# Exploring a minibinder's interface with a capsid protein

A methionine on the long helix of the target, a capsid protein, sits among nonpolar side chains from different parts of a 72-residue minibinder. The site extends along that helix and onto neighboring strands and loops.

Target sequence, possibly one domain of the protein: MKDVGIVHGSAEQAVPLVIGKDTVYVHTDIRPSTETDPLTGKPRSDFVYHEVQYDKDEYLQMMAQQAEENNDLVNTILGVSET

Starting binder: QSEYEYDSKEEVKKFYREASKIPEKLRKRVISVVKRFAGSSNKEIRKLLIKLLKKFASFADQFFDVEEQANQ

The two are predicted to dock like this:
């Protein structure tokens, strides 16, 4: 996992999840940029968001762990219900 | 810094297929437990069901993002 922090991207990139070649990009707090482009003096037309990067296998393992936590809760409910 | 090396459409679908194996049995189990114990008079079971529903909703949202990308 690599926490990149706040980055700029296009409208195409400003989505909650991007599946790259080797990397899964997770985006949160997506918003239009409010900054002025210092080169042109006009408002920037891109987006800003928080980006966290995962290896693909790391992301799948994280999903599997979350599913196992859900599964453990199901098992707990079933165990309590038998008493 | 916004330059991503996008995967091919075929590789994204492959990733989705691998990811979709993870929730396959879980969804059925969660629905079954909710149907069976909804309205239970047992306070502990009701509390655990709420916790399960919150965790499952969060997990399902994450999977939906993967599915949406695979269908683009």
């Amino acid at each position: 996992m690599k926490d990149v922090g706040i980055v700029h991207g296009s409208a195409e990139q400003a989505v909650p999840l991007v599946i790259g070649k080797d990397t899964v990009y997770v985006h949160t707090d997506i918003r239009p940029s409010t900054e002025t482009d210092p080169l042109t003096g006009k408002p920037r037309s891109d987006f800003v968001y928080h980006e966290v990067q995962y290896d693909k296998d790391e992301y799948l393992q994280m999903m599997a762990q979350q599913a196992e936590e859900n599964n453990d809760l199901v098992n707990t409910i079933l165990g309590v219900s038998e008493t | 810094q916004s330059e991503y090396e996008y995967d091919s459409k075929e590789e994204v679908k492959k990733f989705y297929r691998e990811a979709s194996k993870i929730p396959e049995k879980l969804r059925k189990r969660v629905i079954s437990v909710v149907k069976r114990f909804a309205g239970s008079s047992n306070k502990e079971i009701r509390k655990l069901l709420i916790k399960l529903l919150k965790k499952f909703a969060s997990f399902a949202d994450q999977f939906f993002d993967v599915e949406e990308q695979a269908n683009q």

All structures and outcomes here are computed rather than measured, with each effect judged by comparing predicted interfaces.

Initially, binder Ala19, Ile22, Phe59 and Phe63 surround that methionine, target Met63. The binder's N-terminal loop lies against the target's strands, while its second and third helices follow the target helix. Each trial edits the reference, meaning the best binder so far.

## Trial 1

What happens on changing glutamate 5 to leucine, arginine 29 to tyrosine, lysine 51 to phenylalanine and leucine 52 to methionine?

Result: The calculation strongly disfavors the set. The variant cannot be placed reliably, so its contacts are unknown. In the reference, binder Arg29 hydrogen-bonds to target Asn71 and Asn75, and binder Leu52 fits against target Leu73, Val74 and Ile77. Either arrangement may be disturbed.

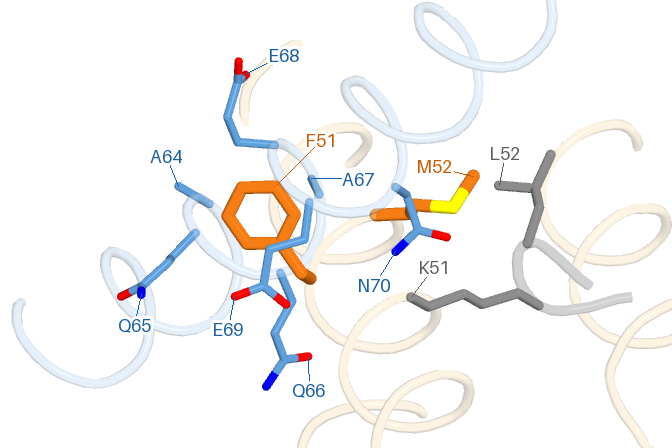
Leucine 52 to methionine and lysine 51 to phenylalanine are overlaid on the reference pose near target Glu69 and Asn70, with old side chains gray, new ones orange and target residues blue. In every panel, a dashed line is a polar contact in that particular model; the discussion ignores those that don't recur across predictions.

## Trial 2

What does tyrosine 6 to aspartate do in the N-terminal loop?

Result: This edit is predicted to be very harmful. Binder Tyr6 rests on target Val18, whereas aspartate only grazes target Lys21. A short, charged side chain is probably poor cover for the nonpolar valine.

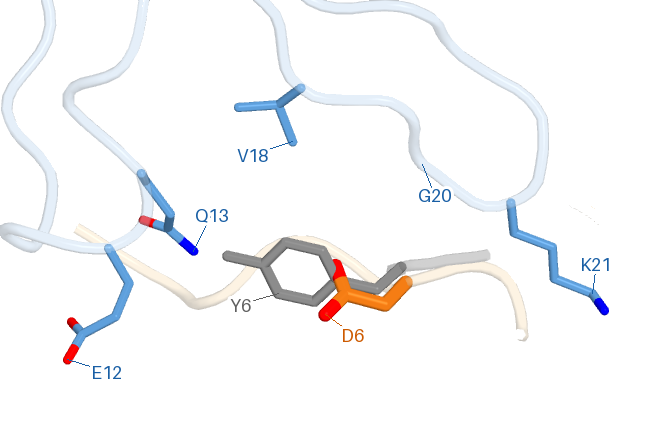
Tyrosine 6 to aspartate is shown with target Val18 and Lys21.

## Trial 3

How do glutamate 5 to arginine, phenylalanine 56 to isoleucine, phenylalanine 59 to aspartate and glutamine 69 to lysine fare?

Result: Together they are expected to hurt greatly, and no dependable binding arrangement emerges. Binder Phe59 normally covers target Met63, Gln66 and Ala67. Burying a charge there could be costly, though the other edits may contribute.

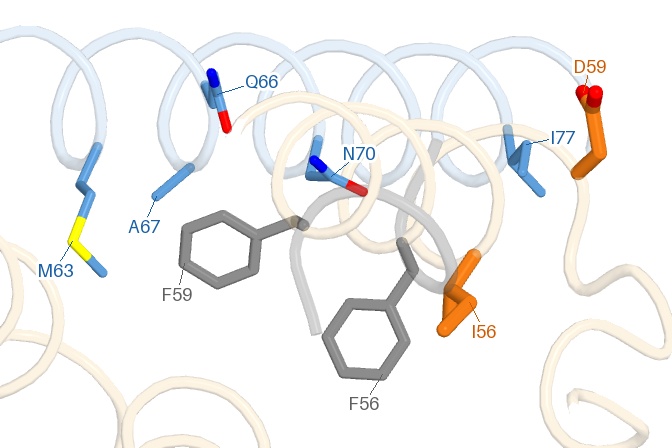
Phenylalanine 59 to aspartate and phenylalanine 56 to isoleucine are overlaid on the reference pose near target Met63 and Asn70.

## Trial 4

What follows from glutamine 69 to valine, late in the third helix?

Result: The edit is favored by the calculation, and the variant becomes the reference. Glutamine contacts target Ile19, while valine reaches both Leu17 and Ile19. Its branched hydrocarbon side chain plausibly suits this nonpolar strand surface. Binder Asp7 also gains a backbone-to-backbone hydrogen bond with target Ile19.

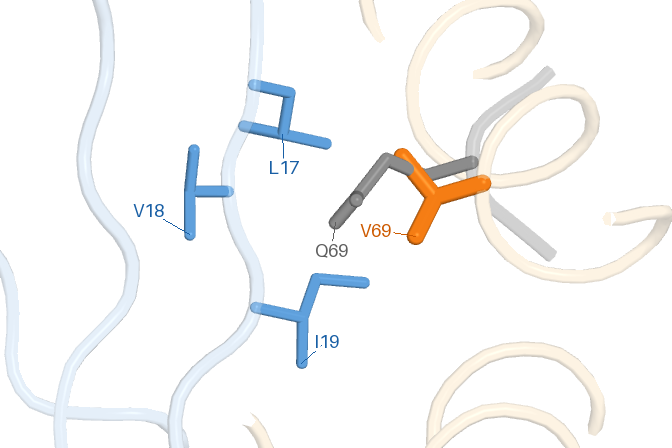
Glutamine 69 to valine appears beside target Leu17 and Ile19.

## Trial 5

What comes of tyrosine 6 to leucine, aspartate 65 to asparagine and valine 69 to glutamine?

Result: The combination is strongly disfavored, and its pose is uncertain. It undoes the previous edit and removes the binder's ring from target Val18. Both could matter, and the effect at binder position 65, beside target Leu17, cannot be separated.

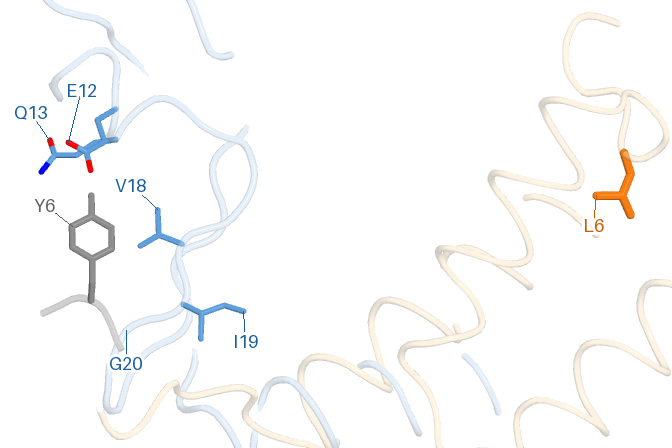
Tyrosine 6 to leucine is superimposed on the reference pose near target Val18.

## Trial 6

How does the design respond to tyrosine 6 to arginine, leucine 26 to phenylalanine and arginine 29 to leucine?

Result: These edits are predicted to do substantial harm. No trustworthy pose is available to explain why. Leucine cannot reproduce binder Arg29's side-chain hydrogen bonding, however, and phenylalanine might crowd the place of binder Leu26 against target Ala67, Asn70 and Asn71.

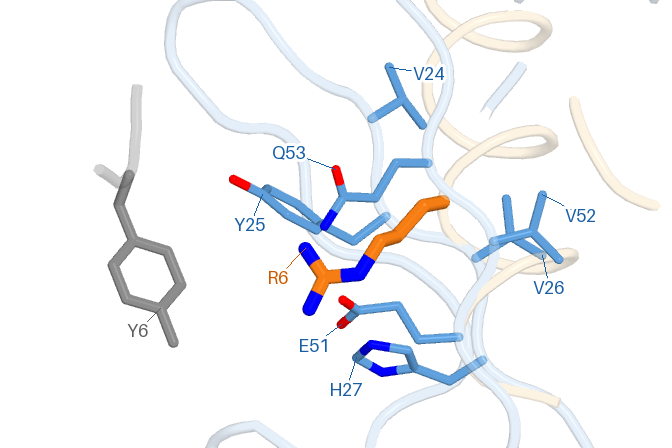
Tyrosine 6 to arginine is overlaid on the reference pose with target Tyr25, His27 and Glu51.

## Trial 7

What is the effect of tyrosine 4 to isoleucine?

Result: It is expected to hurt. Isoleucine preserves packing against target Gln13, Val18 and Tyr25 but loses the hydrogen bonds to His27 and Glu51. Binder Ser2 also loses its backbone hydrogen bond to target Gln13. Nonpolar bulk alone seems insufficient at this partly polar site.

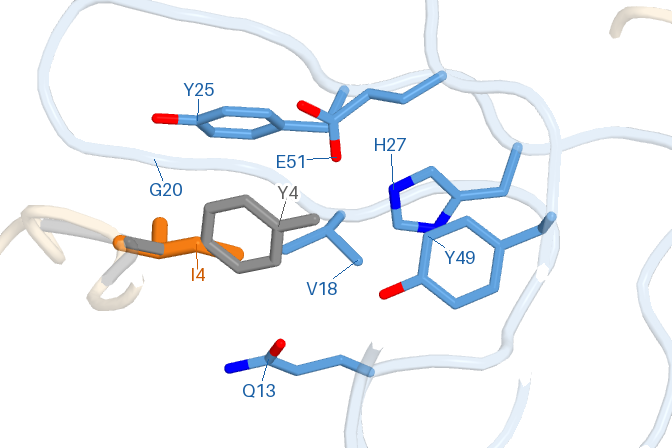
Tyrosine 4 to isoleucine is shown among target Val18, Tyr25, His27 and Glu51.

## Trial 8

What do valine 30 to isoleucine, phenylalanine 59 to isoleucine and valine 69 to alanine do together?

Result: The calculation disfavors them. Binder Ile59 meets target Gln66 instead of Met63 and Ala67, and binder Ala69 has no stable contact with the target. Binder position 30 remains marginal. Reduced nonpolar coverage is a likely cause, despite some new contacts elsewhere.

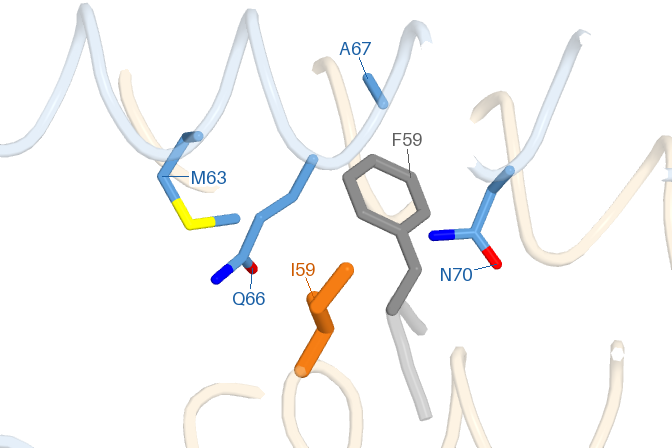
Phenylalanine 59 to isoleucine appears with target Met63, Gln66 and Ala67.

## Trial 9

What happens with glutamate 5 to aspartate, phenylalanine 15 to methionine and glutamine 62 to asparagine?

Result: The set is predicted to be helpful, and all three edits enter the reference. Binder Asp5 keeps the backbone pairing with target Lys21 and adds hydrogen bonds to that residue's backbone and to target Tyr25. Binder Met15 occupies the same pocket as phenylalanine, formed by target Ile19, Val24, Lys56, Tyr59 and Leu60. Binder Asn62 retains the hydrogen bond to target Gln66 and adds contact with Met63. The shorter polar side chains may fit more closely, but no edit is tested alone.

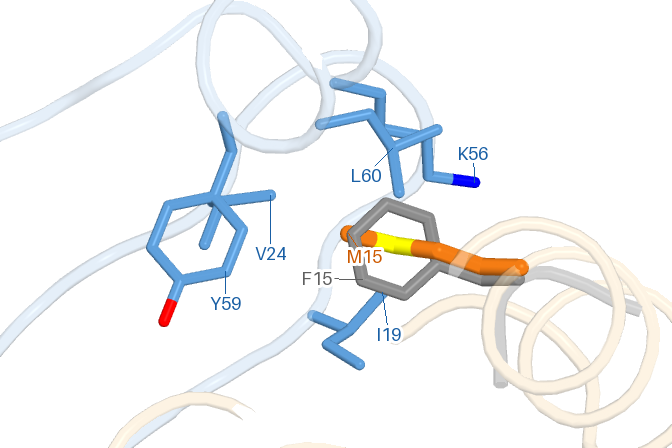
Phenylalanine 15 to methionine is shown among target Ile19, Val24, Lys56, Tyr59 and Leu60.

## Trial 10

How do alanine 19 to methionine, arginine 36 to asparagine and phenylalanine 59 to serine fare?

Result: They are expected to hurt considerably. Binder Met19 reaches beyond target Met63 to Leu17 and Tyr59, but binder Met15 loses target Val24 and Tyr59, suggesting competition for space. Binder Ser59 also gives up the ring's packing against the target helix.

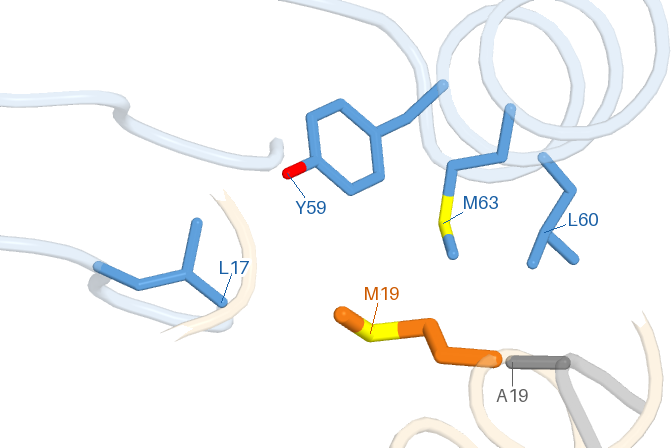
Alanine 19 to methionine appears beside target Leu17, Tyr59 and Met63.

## Trial 11

What follows from glutamate 3 to arginine, tyrosine 6 to phenylalanine, methionine 15 to tyrosine and lysine 51 to phenylalanine?

Result: The calculation heavily disfavors this variant. The edited positions do not explain it: they keep their packing, binder Arg3 gains a salt bridge to target Glu51, and binder Tyr15 hydrogen-bonds to the backbone of target Lys56. Elsewhere, binder Ser2 and Asp5 lose hydrogen bonds and Ala19 leaves target Met63, perhaps reflecting a shifted fit.

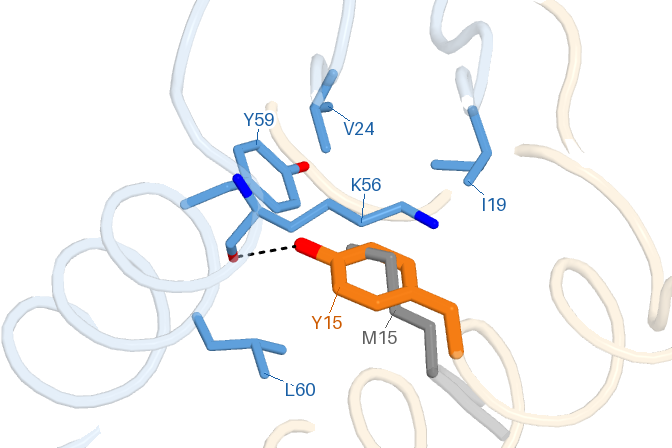
Methionine 15 to tyrosine is shown with target Ile19, Lys56 and Tyr59.

## Trial 12

What does tyrosine 4 to arginine do?

Result: This edit is predicted to be very harmful. Arginine forms a salt bridge with target Glu51 but loses target Val18, His27 and Tyr49. Neighboring binder Asp5 also loses its added hydrogen bonds. A charge pair apparently cannot replace tyrosine's combination of ring and hydroxyl.

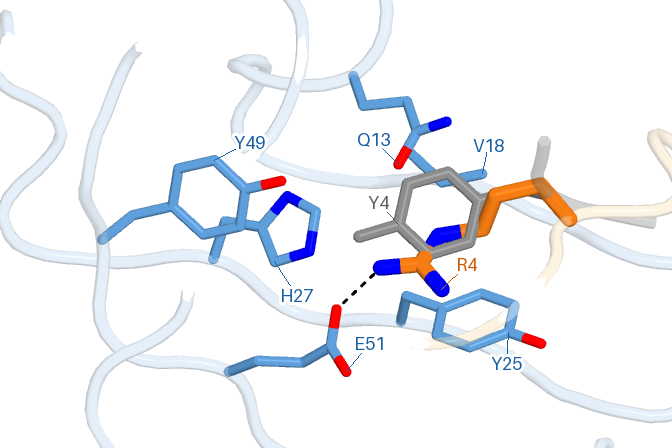
Tyrosine 4 to arginine appears among target Val18, His27, Tyr49 and Glu51.

## Trial 13

What comes of phenylalanine 56 to histidine, phenylalanine 59 to leucine and asparagine 62 to isoleucine?

Result: The set is disfavored by the calculation. Binder His56 only brushes target Asn70, losing a backbone hydrogen bond, and binder Leu59 misses target Met63. Binder Ile62 lies against target Tyr59 and Met63, but both it and binder Ser58 lack the earlier hydrogen bonds to target Gln66. Depriving that amide of partners may be costly.

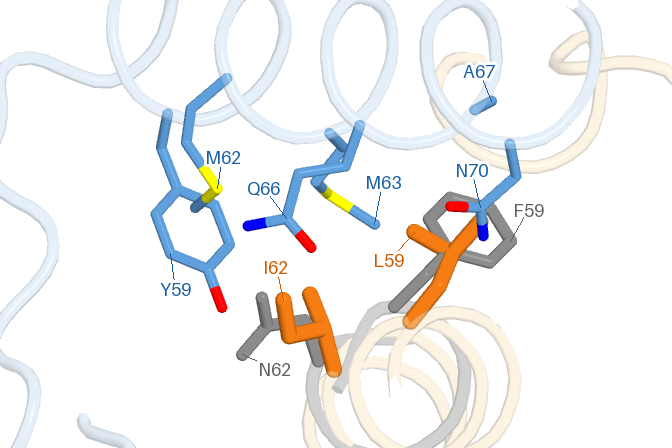
Phenylalanine 59 to leucine and asparagine 62 to isoleucine are shown with target Tyr59, Met63 and Gln66.

## Trial 14

How does the design respond to tyrosine 4 to glutamine, leucine 52 to lysine and lysine 55 to arginine?

Result: The combination is expected to hurt badly, and its placement is unresolved. Possible causes include losing the binder's Tyr4 ring and introducing a charge where binder Leu52 meets the nonpolar target residues Leu73, Val74 and Ile77.

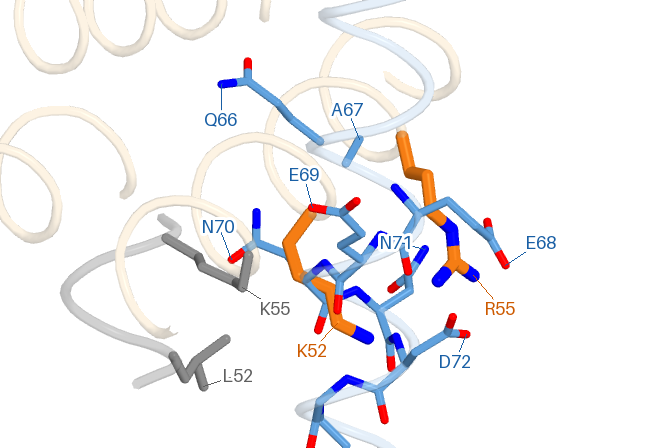
Leucine 52 to lysine and lysine 55 to arginine are overlaid on the reference pose near target Glu69, Asn70 and Leu73.

## Trial 15

What happens with tyrosine 4 to tryptophan, leucine 26 to tyrosine and arginine 36 to tyrosine?

Result: The calculation strongly disfavors these edits and yields no reliable pose. Binder Arg36 only skims target Leu78, whereas binder Tyr4 and Leu26 are closely engaged. Larger side chains may not fit at those two sites, though this remains conjecture.

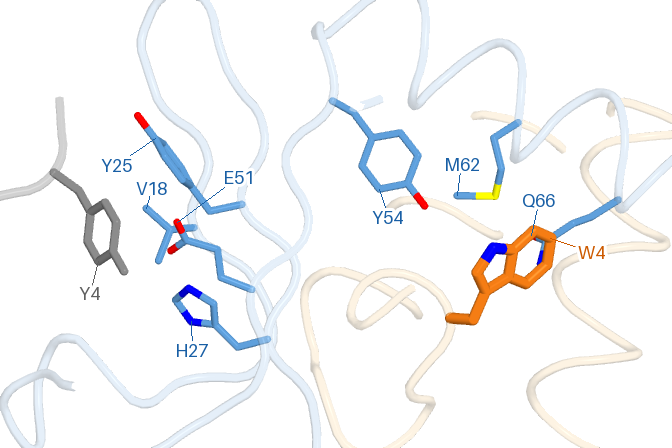
Tyrosine 4 to tryptophan is superimposed on the reference pose with target Val18, Tyr25 and His27.

## Trial 16

What do lysine 55 to arginine, phenylalanine 56 to histidine, phenylalanine 59 to leucine and aspartate 65 to asparagine do together?

Result: They are expected to help, and all are carried forward. Binder Arg55 trades a salt bridge with target Glu69 for a backbone hydrogen bond to target Asn70, a bond that binder position 56 loses. Binder Leu59 preserves packing against target Met63, Gln66 and Ala67, while binder Asn65 stays on target Leu17.

Binder His56 and Leu59 also appear in trial 13, so their setting seems to matter. The difference could come from keeping Asn62, adding Arg55 or Asn65, or a combination.

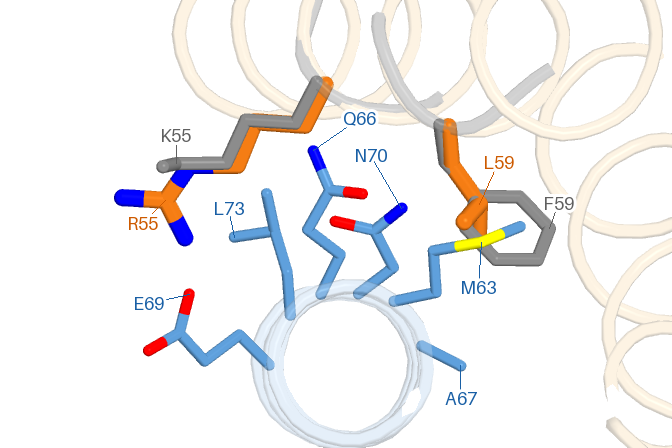
Phenylalanine 59 to leucine and lysine 55 to arginine appear with target Met63, Glu69 and Asn70.

## The resulting design

The best design combines the edits of trials 4, 9 and 16. The calculation favors it greatly over the start, and its interface is predicted with confidence.

Final binder: QSEYDYDSKEEVKKMYREASKIPEKLRKRVISVVKRFAGSSNKEIRKLLIKLLKRHASLADNFFNVEEVANQ

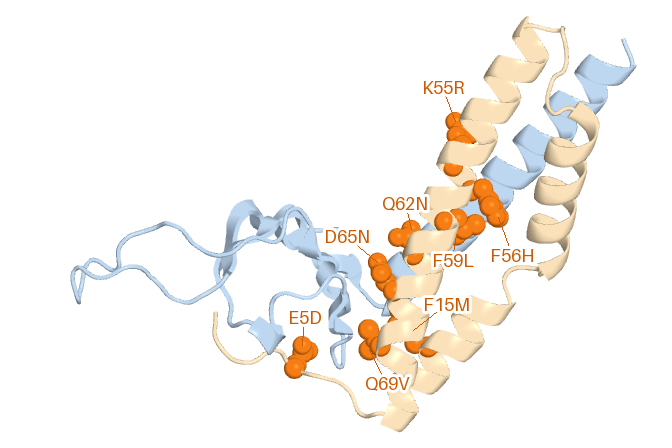
The whole final complex shows the target in pale blue and the binder in pale orange, with side chains that differ from the start as orange spheres.

## What this target wants from a binder

The clearest evidence comes from single edits along the target's strands. The predictions favor tyrosine at binder position 4, combining ring packing with hydrogen bonds to target His27, Tyr49 and Glu51. They also favor binder Tyr6 over aspartate against target Val18, and nonpolar binder Val69 against target Leu17 and Ile19.

Evidence from grouped edits is less direct. Favored designs carry short polar side chains at binder positions 5 and 62, bonding to target Tyr25 and Gln66 respectively. They have methionine or phenylalanine at binder position 15, between the target's strands and helix, and leucine or phenylalanine at 59, covering target Met63. Farther along, they retain binder Leu26, Leu52 and the hydrogen-bonding Arg29 against the target helix.

The predictions argue against replacing either loop tyrosine and, more tentatively, against small polar residues at binder position 59, charge at 52 and extra bulk at 19 or 26. They favor preserving packing and hydrogen bonds together over gaining a salt bridge at their expense.